Interviewer: The target is an HK97 gp10 family phage protein from Actinomycetes. Its site combines exposed strands with neighboring helices and loops.

Target sequence: MASKFGVNLTGGRRLRTTMKKAGMDVKQLTAINKESAAIVAGAAKVRAPVGKPSRKRGRGRPKSGGALKGSIRPGATTRAGVIRAGSARVPYANVQHWGWPKRGIRAKFFISSAAKETEPTWVRNYERKMKTVIKQVKGK

Starting 64-residue minibinder: QYVYPFLMVEKLDMDEKEIQETVDDAVELMKKMGVPNLEAMKKQMEEQLKNLPDGDFHFVEVHN

Predicted structure:
């Protein structure tokens, strides 16, 4: 899934640049980027395939699914939000997301679809921050 | 390969230096988060950012 879709927040004004003009520390962008990544990661957890609990003979407890869901974590830098999926315990995260047609595994796109579906929500967070920064420039 | 990086980035008036810094920061974070073998992913992220249109927030994906 290559394309990006977004909102022109201020007719070509960049949030990072506007913050600098307001004298604000751009490290504050890490928090908004992390919040945006967390919104997508939360939705991705809901969409992530849940492994079938292991079934042992009637005396064993089935193991719970959800290791892939638990491996989805957000992060951020001052320049971007980051989402990772998988771990040593969950080596199949990439196969579940992108698929493996030769092995009969369909792509689930659980992160990509989450990002697309929640786009209005995480874009609005950036819009709110921009609106606040613009007020500070104007009110000073 | 256990982990794939996904980026959420504002791309507007980014020159090549800023693209490099954005990708370097993300790669460093992912290394701290335990992601191995990032060299091919780093190059893919750089190329995708260079090719994105300006003026939008983007969700950037790295493919195998």
């Amino acid at each position: 899934m290559a394309s990006k879709f977004g909102v022109n927040l201020t007719g070509g004004r960049r949030l990072r640049t506007t913050m600098k003009k307001a004298g604000m520390d751009v490290k504050q962008l890490t928090a908004i980027n992390k919040e945006s990544a967390a919104i997508v990661a939360g939705a991705a957890k809901v969409r992530a395939p849940v492994g079938k609990p292991s079934r042992k003979r009637g005396r064993g407890r089935p193991k719970s699914g959800g290791a892939l869901k638990g491996s989805i974590r957000p992060g951020a830098t001052t320049r971007a939000g980051v989402i990772r999926a998988g771990s040593a315990r969950v080596p199949y995260a990439n196969v579940q997301h992108w698929g493996w047609p030769k092995r009969g595994i369909r792509a689930k796109f659980f992160i990509s679809s989450a990002a697309k579906e929640t786009e209005p929500t995480w874009v609005r967070n950036y819009e709110r921050k921009m609106k606040t920064v613009i007020k500070q420039v104007k009110g000073k | 390969q256990y982990v794939y990086p996904f980026l959420m980035v504002e791309k507007l008036d980014m020159d090549e230096k800023e693209i490099q810094e954005t990708v370097d920061d993300a790669v460093e974070l992912m290394k701290k988060m335990g992601v191995p073998n990032l060299e091919a992913m780093k190059k893919q992220m750089e190329e995708q950012l260079k090719n994105l249109p300006d003026g939008d927030f983007h969700f950037v994906e790295v493919h195998n």

How should we read the results?

Designer: Every structure and binding effect here is computed rather than measured. Each design changes the binder and is compared with the working design, the best so far.

Interviewer: What happens with P5V+M14L+H63P?

Designer: P5 in the first strand grazes target I83, loop residue M14 grazes target R14, and H63 in the second strand rests against target W98. The design underperforms in silico, with no reliable placement. Proline may disturb the second strand, but that change is not isolated.

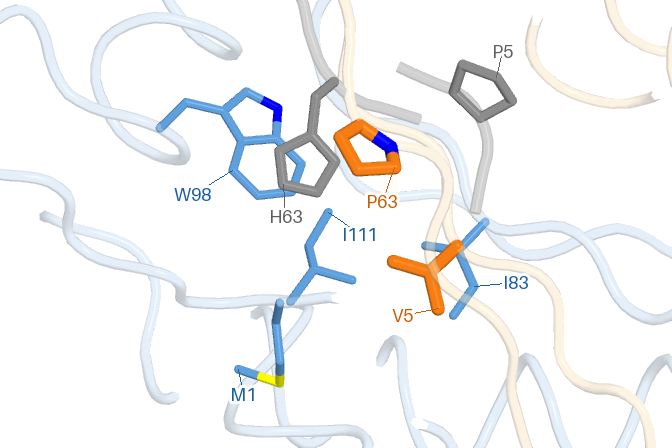
P5V and H63P overlaid on the earlier pose near target I83 and W98, with old side chains gray, new ones orange and target residues blue. These views use one predicted model apiece and draw its polar contacts as dashes; the text follows the consensus of the predictions, so the two can differ.

Interviewer: And Y2T+Y4L+D25L?

Designer: Y2 lies along the target loop around S87 and P91, Y4 hydrogen-bonds to target N94, and D25 in the first helix forms a salt bridge with target R79. This is computed to be strongly unfavorable. No clear binding mode emerges, perhaps because aromatic surface and polar partners disappear together.

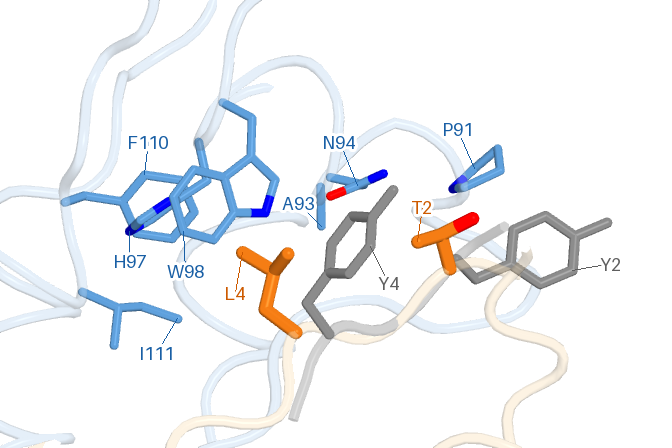
Y2T and Y4L with target P91, N94 and H97.

Interviewer: What about F6Y+L12M+D25S?

Designer: F6 sits against target H97, W98 and I111, L12 against target G12 through R14, and D25 against target T77 and R79. The design underperforms badly in silico, and its position is uncertain. Burying a hydroxyl or losing the salt bridge could each be costly.

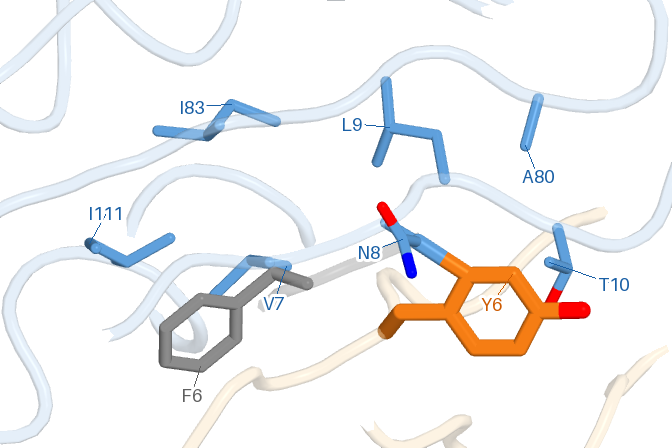
F6Y with target L9, I83 and I111.

Interviewer: How does D13T+A26T fare?

Designer: Loop residue D13 brushes target R14, and helical A26 brushes target T77 and V82. The pair is computed to be very unfavorable, with no dependable pose. Such light contacts do not explain the drop.

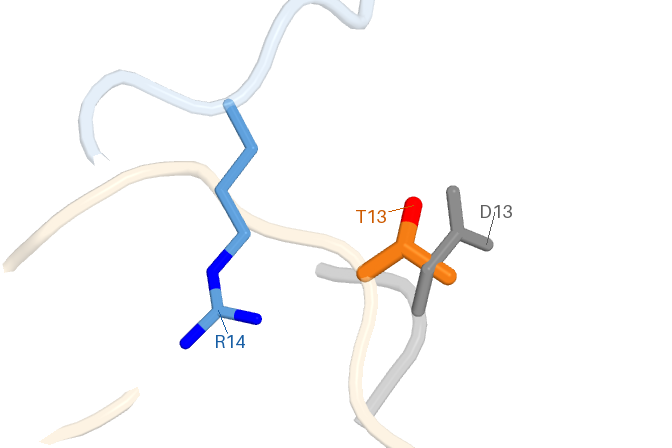
D13T overlaid on the earlier pose beside target R14.

Interviewer: What does Y4F+L12K+D56G+F59M do?

Designer: Y4 hydrogen-bonds to target N94, and L12 meets the loop around target R13. In the second strand, D56 skims target V7, while F59 contacts target V40, I83, I111 and A115. This outperforms in silico and becomes the working design.

F4 now makes a backbone hydrogen bond with target A85. M59 makes one with target S3 and lies against target F5 and A115. K12 meets target T10, and G56 lightly touches target K4 and F5. Better pairing along both binder strands may explain the gain, though no single change can take credit.

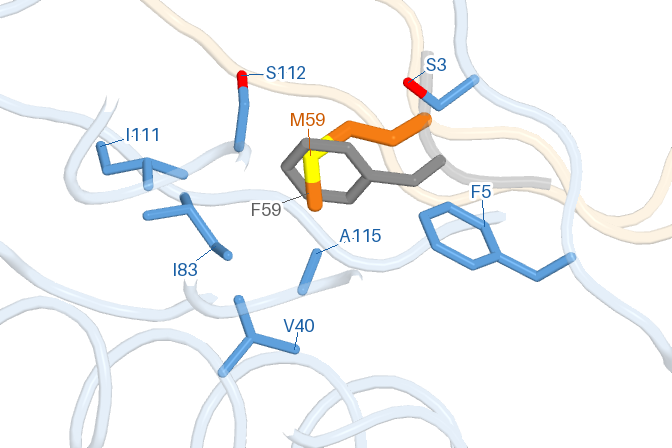
F59M with target S3, F5, I111 and A115.

Interviewer: And D13R+T22L+E61K?

Designer: D13 lies near target R13 and R14, and T22 touches target R79. E61 pairs with the backbone of target M1, contacts target W98 and hydrogen-bonds to target S112. The design underperforms heavily in silico and cannot be placed reliably. Added positive charge probably suits this arginine-rich site poorly.

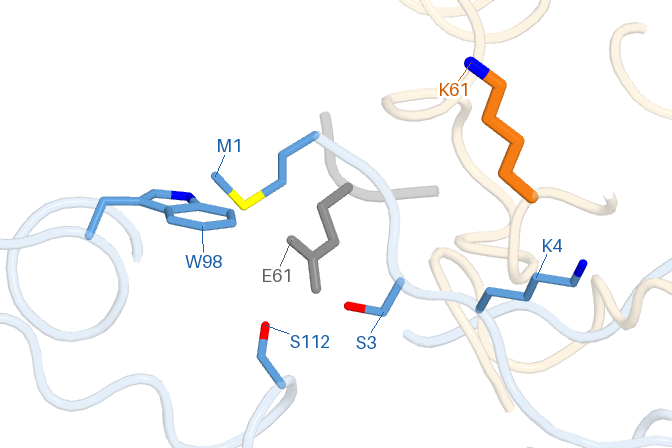
E61K overlaid on the earlier pose near target M1, W98 and S112.

Interviewer: What about F6W+F57M+N64M?

Designer: F6 pairs with the backbone of target I83 and contacts target H97, W98 and I111. F57 pairs with target F5 and contacts target V7, W122 and Y126. N64 has no lasting partner. The combination is computed to be favorable and is carried forward.

W6 and M57 keep the backbone bonds and most neighbors, M64 stays free, and E61 loses its bond to target S112. The new side chains may fit better, but the contacts offer no clear explanation.

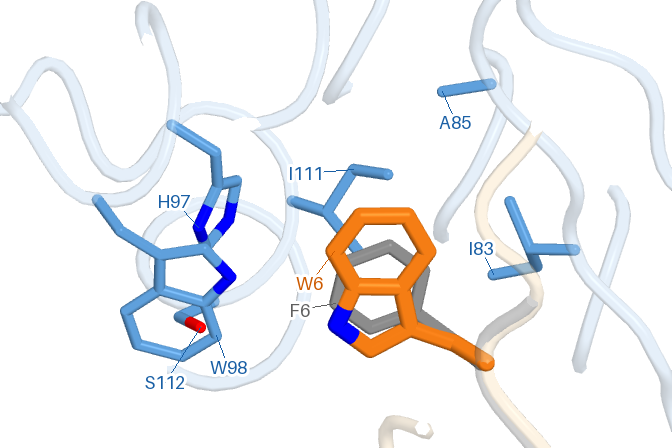
F6W with target I83, H97, W98 and I111.

Interviewer: How does Y2V+E21D compare?

Designer: Y2 makes a backbone bond with target S87 and touches target A88 and P91, while E21 forms a salt bridge with target R79. It underperforms in silico. V2 meets target N94 instead, D21 touches target R79 without the bridge, and F4 loses its bond to target A85. The shorter side chains may lack the necessary reach.

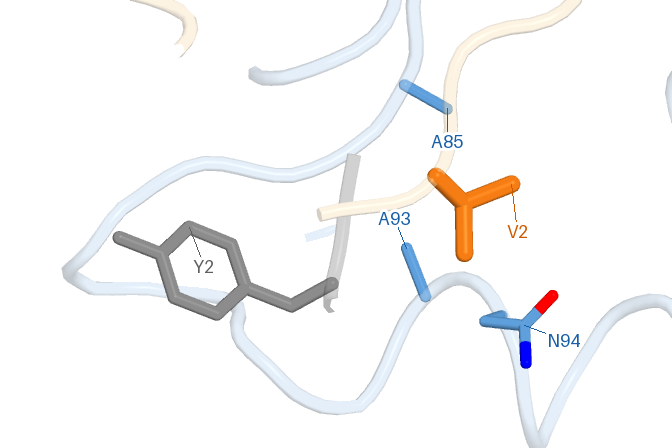
Y2V near target A85, A93 and N94, with the old binder overlaid on the new pose.

Interviewer: And P5V+M64N?

Designer: P5 only grazes target I83 and R84, and M64 has no steady contact. This outperforms in silico and becomes the working design. V5 rests against target R84, N64 stays free, and nearby salt bridges rearrange, with D13 replacing D15 as the partner of target R13.

Valine suits a strand better than proline, which may be the reason. P5V also appeared in the first design, where its companions or the different background may have masked a benefit.

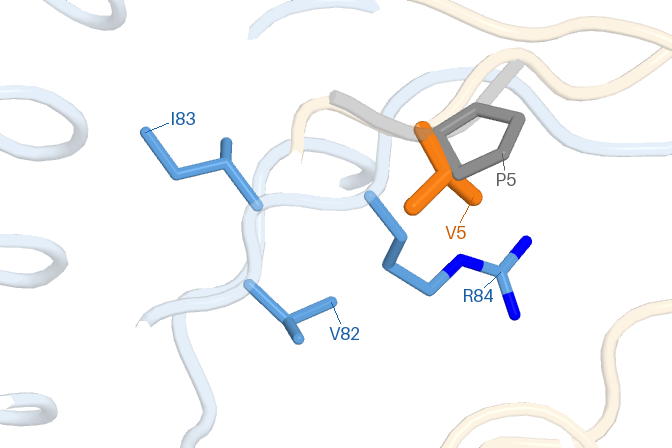
P5V with target V82, I83 and R84.

Interviewer: What happens with V3T+L29F?

Designer: V3 touches target R84, and helical L29 nestles against target G75, A76, T77 and V82. The pair is computed to be strongly unfavorable. T3 gains hydrogen bonds to target A85 and N94, but F29 keeps only target G75 and V82, and W6 loses target W98. The ring may fit this patch poorly, outweighing the new bonds.

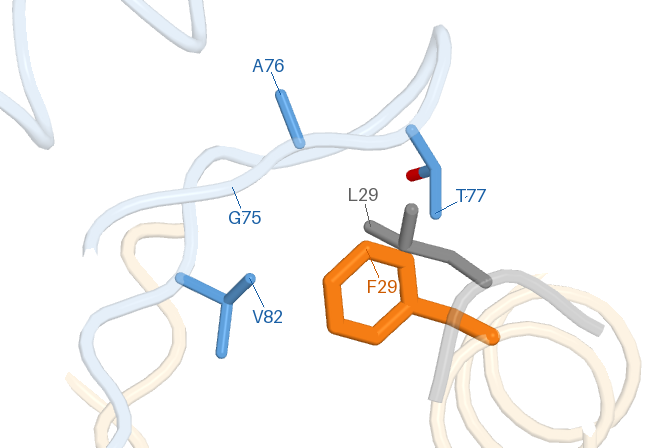
L29F with target G75, A76, T77 and V82.

Interviewer: What about E18R+M33R+M59F?

Designer: E18 forms a salt bridge with target R14, M33 lies against target R73 and R84, and M59 pairs with target S3. The design underperforms by a wide margin in silico. The pose shifts, with R18 near target R16 and R33 near target R84, suggesting charge repulsion. F59 retains hydrophobic contacts but lacks the backbone bond.

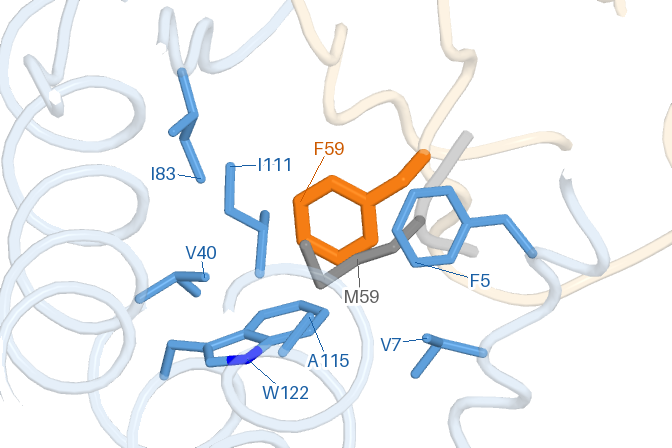
M59F with target F5, V7 and A115.

Interviewer: And F4M+V5R+E61S?

Designer: F4 sits among target A85, A93, N94, H97, F110 and I111. V5 meets target R84, and E61 meets target M1 and W98. This is computed to be very unfavorable, leaving the pose unresolved. Losing a well-enclosed ring and placing arginine beside arginine are both plausible causes.

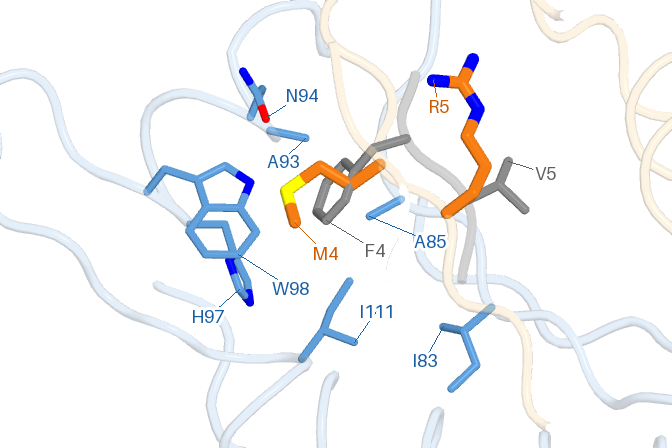
F4M and V5R with target A85, N94, H97 and I111.

Interviewer: How does W6F+D15N+H58V fare?

Designer: W6 pairs with target I83 and contacts target H97, W98 and I111. D15 forms a salt bridge with target R14, and H58 touches target K4. It underperforms greatly in silico. The binder shifts: F6 meets target V82, V58 meets target L9, and N15 has no steady partner. Phenylalanine held the position 6 contacts in earlier designs, so it probably does not cause the shift alone.

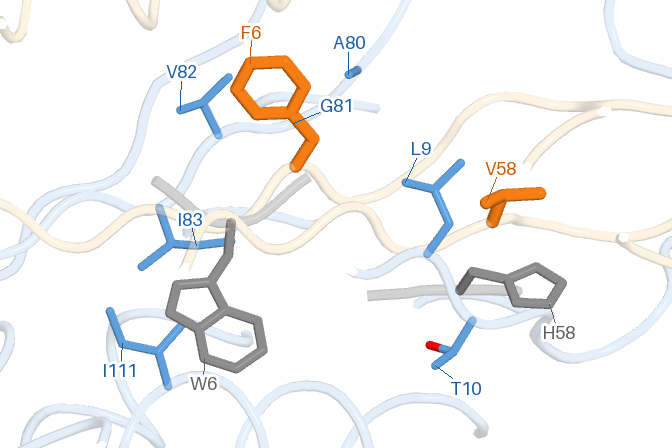
W6F and H58V with target L9, V82 and I83.

Interviewer: What does G56L+H63L do?

Designer: G56 skims target K4, F5 and V7, and H63 just reaches target N94. The pair is computed to be highly unfavorable, with no trustworthy placement. These slight contacts do not account for it, though leucine might crowd position 56.

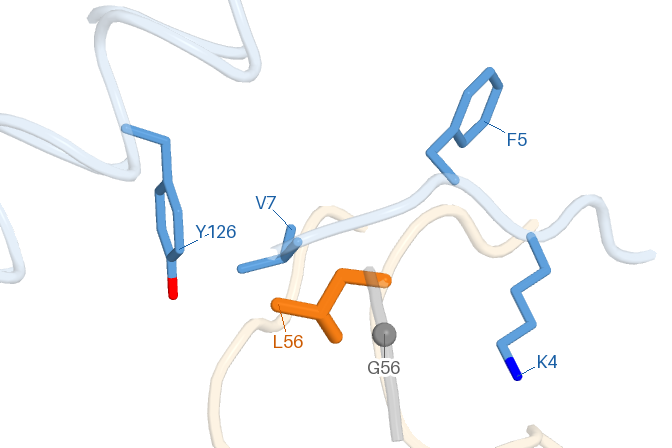
G56L overlaid on the earlier pose near target K4, F5 and V7.

Interviewer: And V3N+L7H+E10A+L29P?

Designer: V3 contacts target R84, L7 brushes target G81 and V82, E10 hydrogen-bonds to target Y126, and L29 covers the patch around target A76. The design underperforms severely in silico, without a credible pose. Proline likely disrupts the helix, although the other changes may contribute.

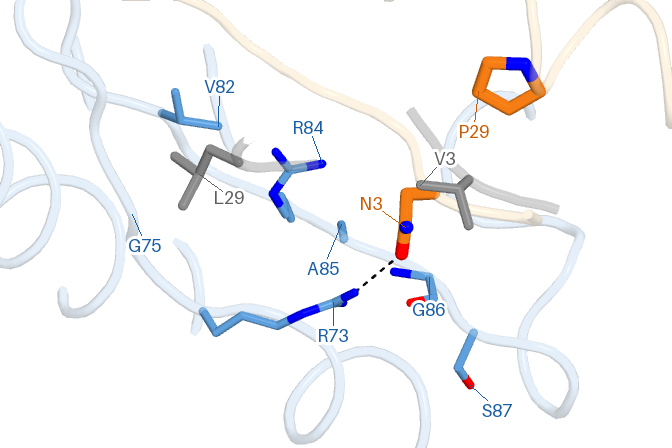
V3N and L29P with target G75, V82 and R84.

Interviewer: What about W6F+D13N+G56D+H58P?

Designer: W6 lies against target H97, W98 and I111, D13 forms a salt bridge with target R13, and G56 and H58 sit by target K4. This is computed to be strongly unfavorable. The binder adopts a different pose, with F6 on target A80 and V82 and P58 on target W122, while N13 and D56 make only glancing contacts. Proline may spoil the second strand's pairing.

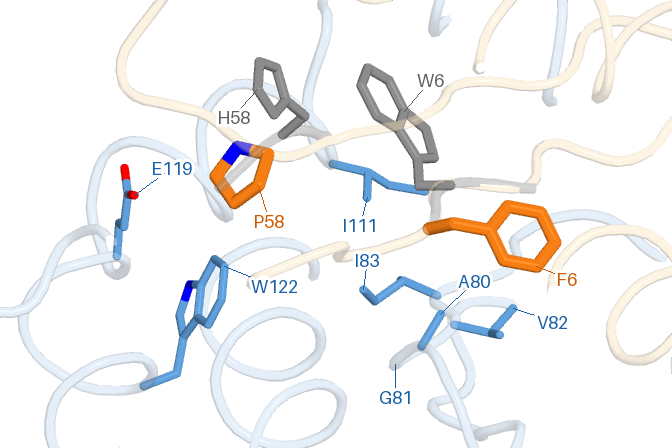
W6F and H58P with target A80, V82 and W122.

Interviewer: How does Y2L+M8S+M57L compare?

Designer: Y2 holds the loop at target S87. M8 pairs with target G81 and reaches among target S36, A37, V40, I83 and W122. M57 pairs with target F5 and touches target W122 and Y126. The design underperforms markedly in silico.

In a shifted pose, S8 has no stable contact and L2 only grazes the target, while L57 keeps its predecessor's partners. Removing methionine from the hydrophobic pocket at position 8 is a likely contributor.

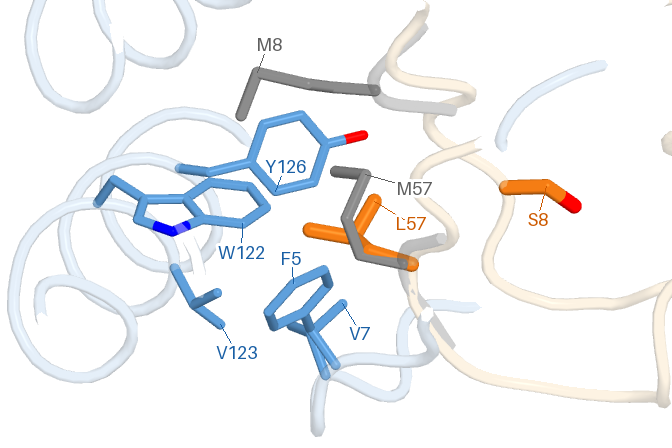
M8S and M57L near target F5, W122 and Y126, with the old binder overlaid on the new pose.

Interviewer: And L7F+L29N+H58Y?

Designer: L7 lightly touches target G81 and V82, L29 covers target G75 through T77 and V82, and H58 meets target K4. This is computed to be very unfavorable, and no reliable pose emerges. Polar asparagine may be a poor substitute for leucine, but its effect is not separated from the others.

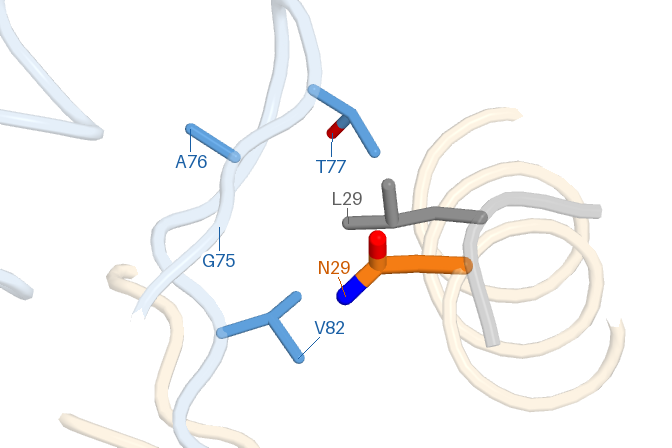
L29N overlaid on the earlier pose near target G75, A76, T77 and V82.

Interviewer: Which design comes out best overall?

Designer: The working design reached with P5V+M64N. It far outperforms the start in silico and has a confidently predicted interface. Its net changes are Y4F+P5V+F6W+L12K+D56G+F57M+F59M.

Its sequence: QYVFVWLMVEKKDMDEKEIQETVDDAVELMKKMGVPNLEAMKKQMEEQLKNLPDGGMHMVEVHN

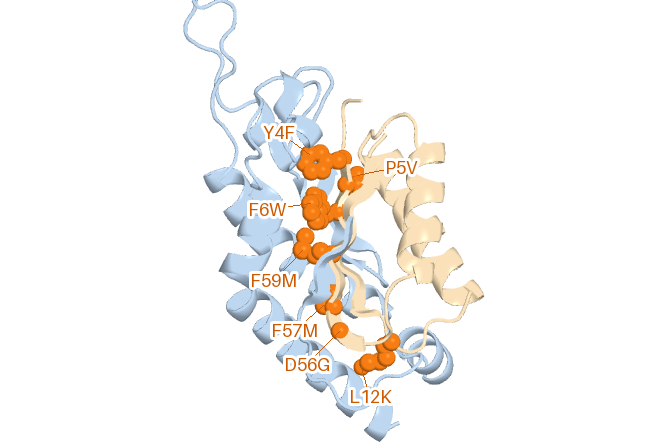
The whole final complex, with the target pale blue, the binder pale orange and side chains that differ from the start as orange spheres.

Interviewer: So what does this target want from a binder?

Designer: The predictions favor backbone pairing along both binder strands: positions 4, 6 and 8 with target A85, I83 and G81, and positions 57, 59 and 61 with target F5, S3 and M1.

Because the changes came in groups, side-chain preferences are inferences. The favored pattern has aromatic rings at binder positions 2, 4 and 6, strand-friendly valine at 5, and flexible hydrophobic methionines at 8, 57 and 59. On the helix, leucine at 29 covers the patch around target V82, and uncharged M33 lies against target R73 and R84. Acidic residues at 13, 15, 18 and 21 face target R13, R14 and R79.

The predictions disfavor designs that put arginine against the target's arginines, shrink the anchors at 2, 4 or 8, replace L29, or introduce proline into the helix or strands. Even lightly touching positions call for caution, since changes there can accompany large predicted losses.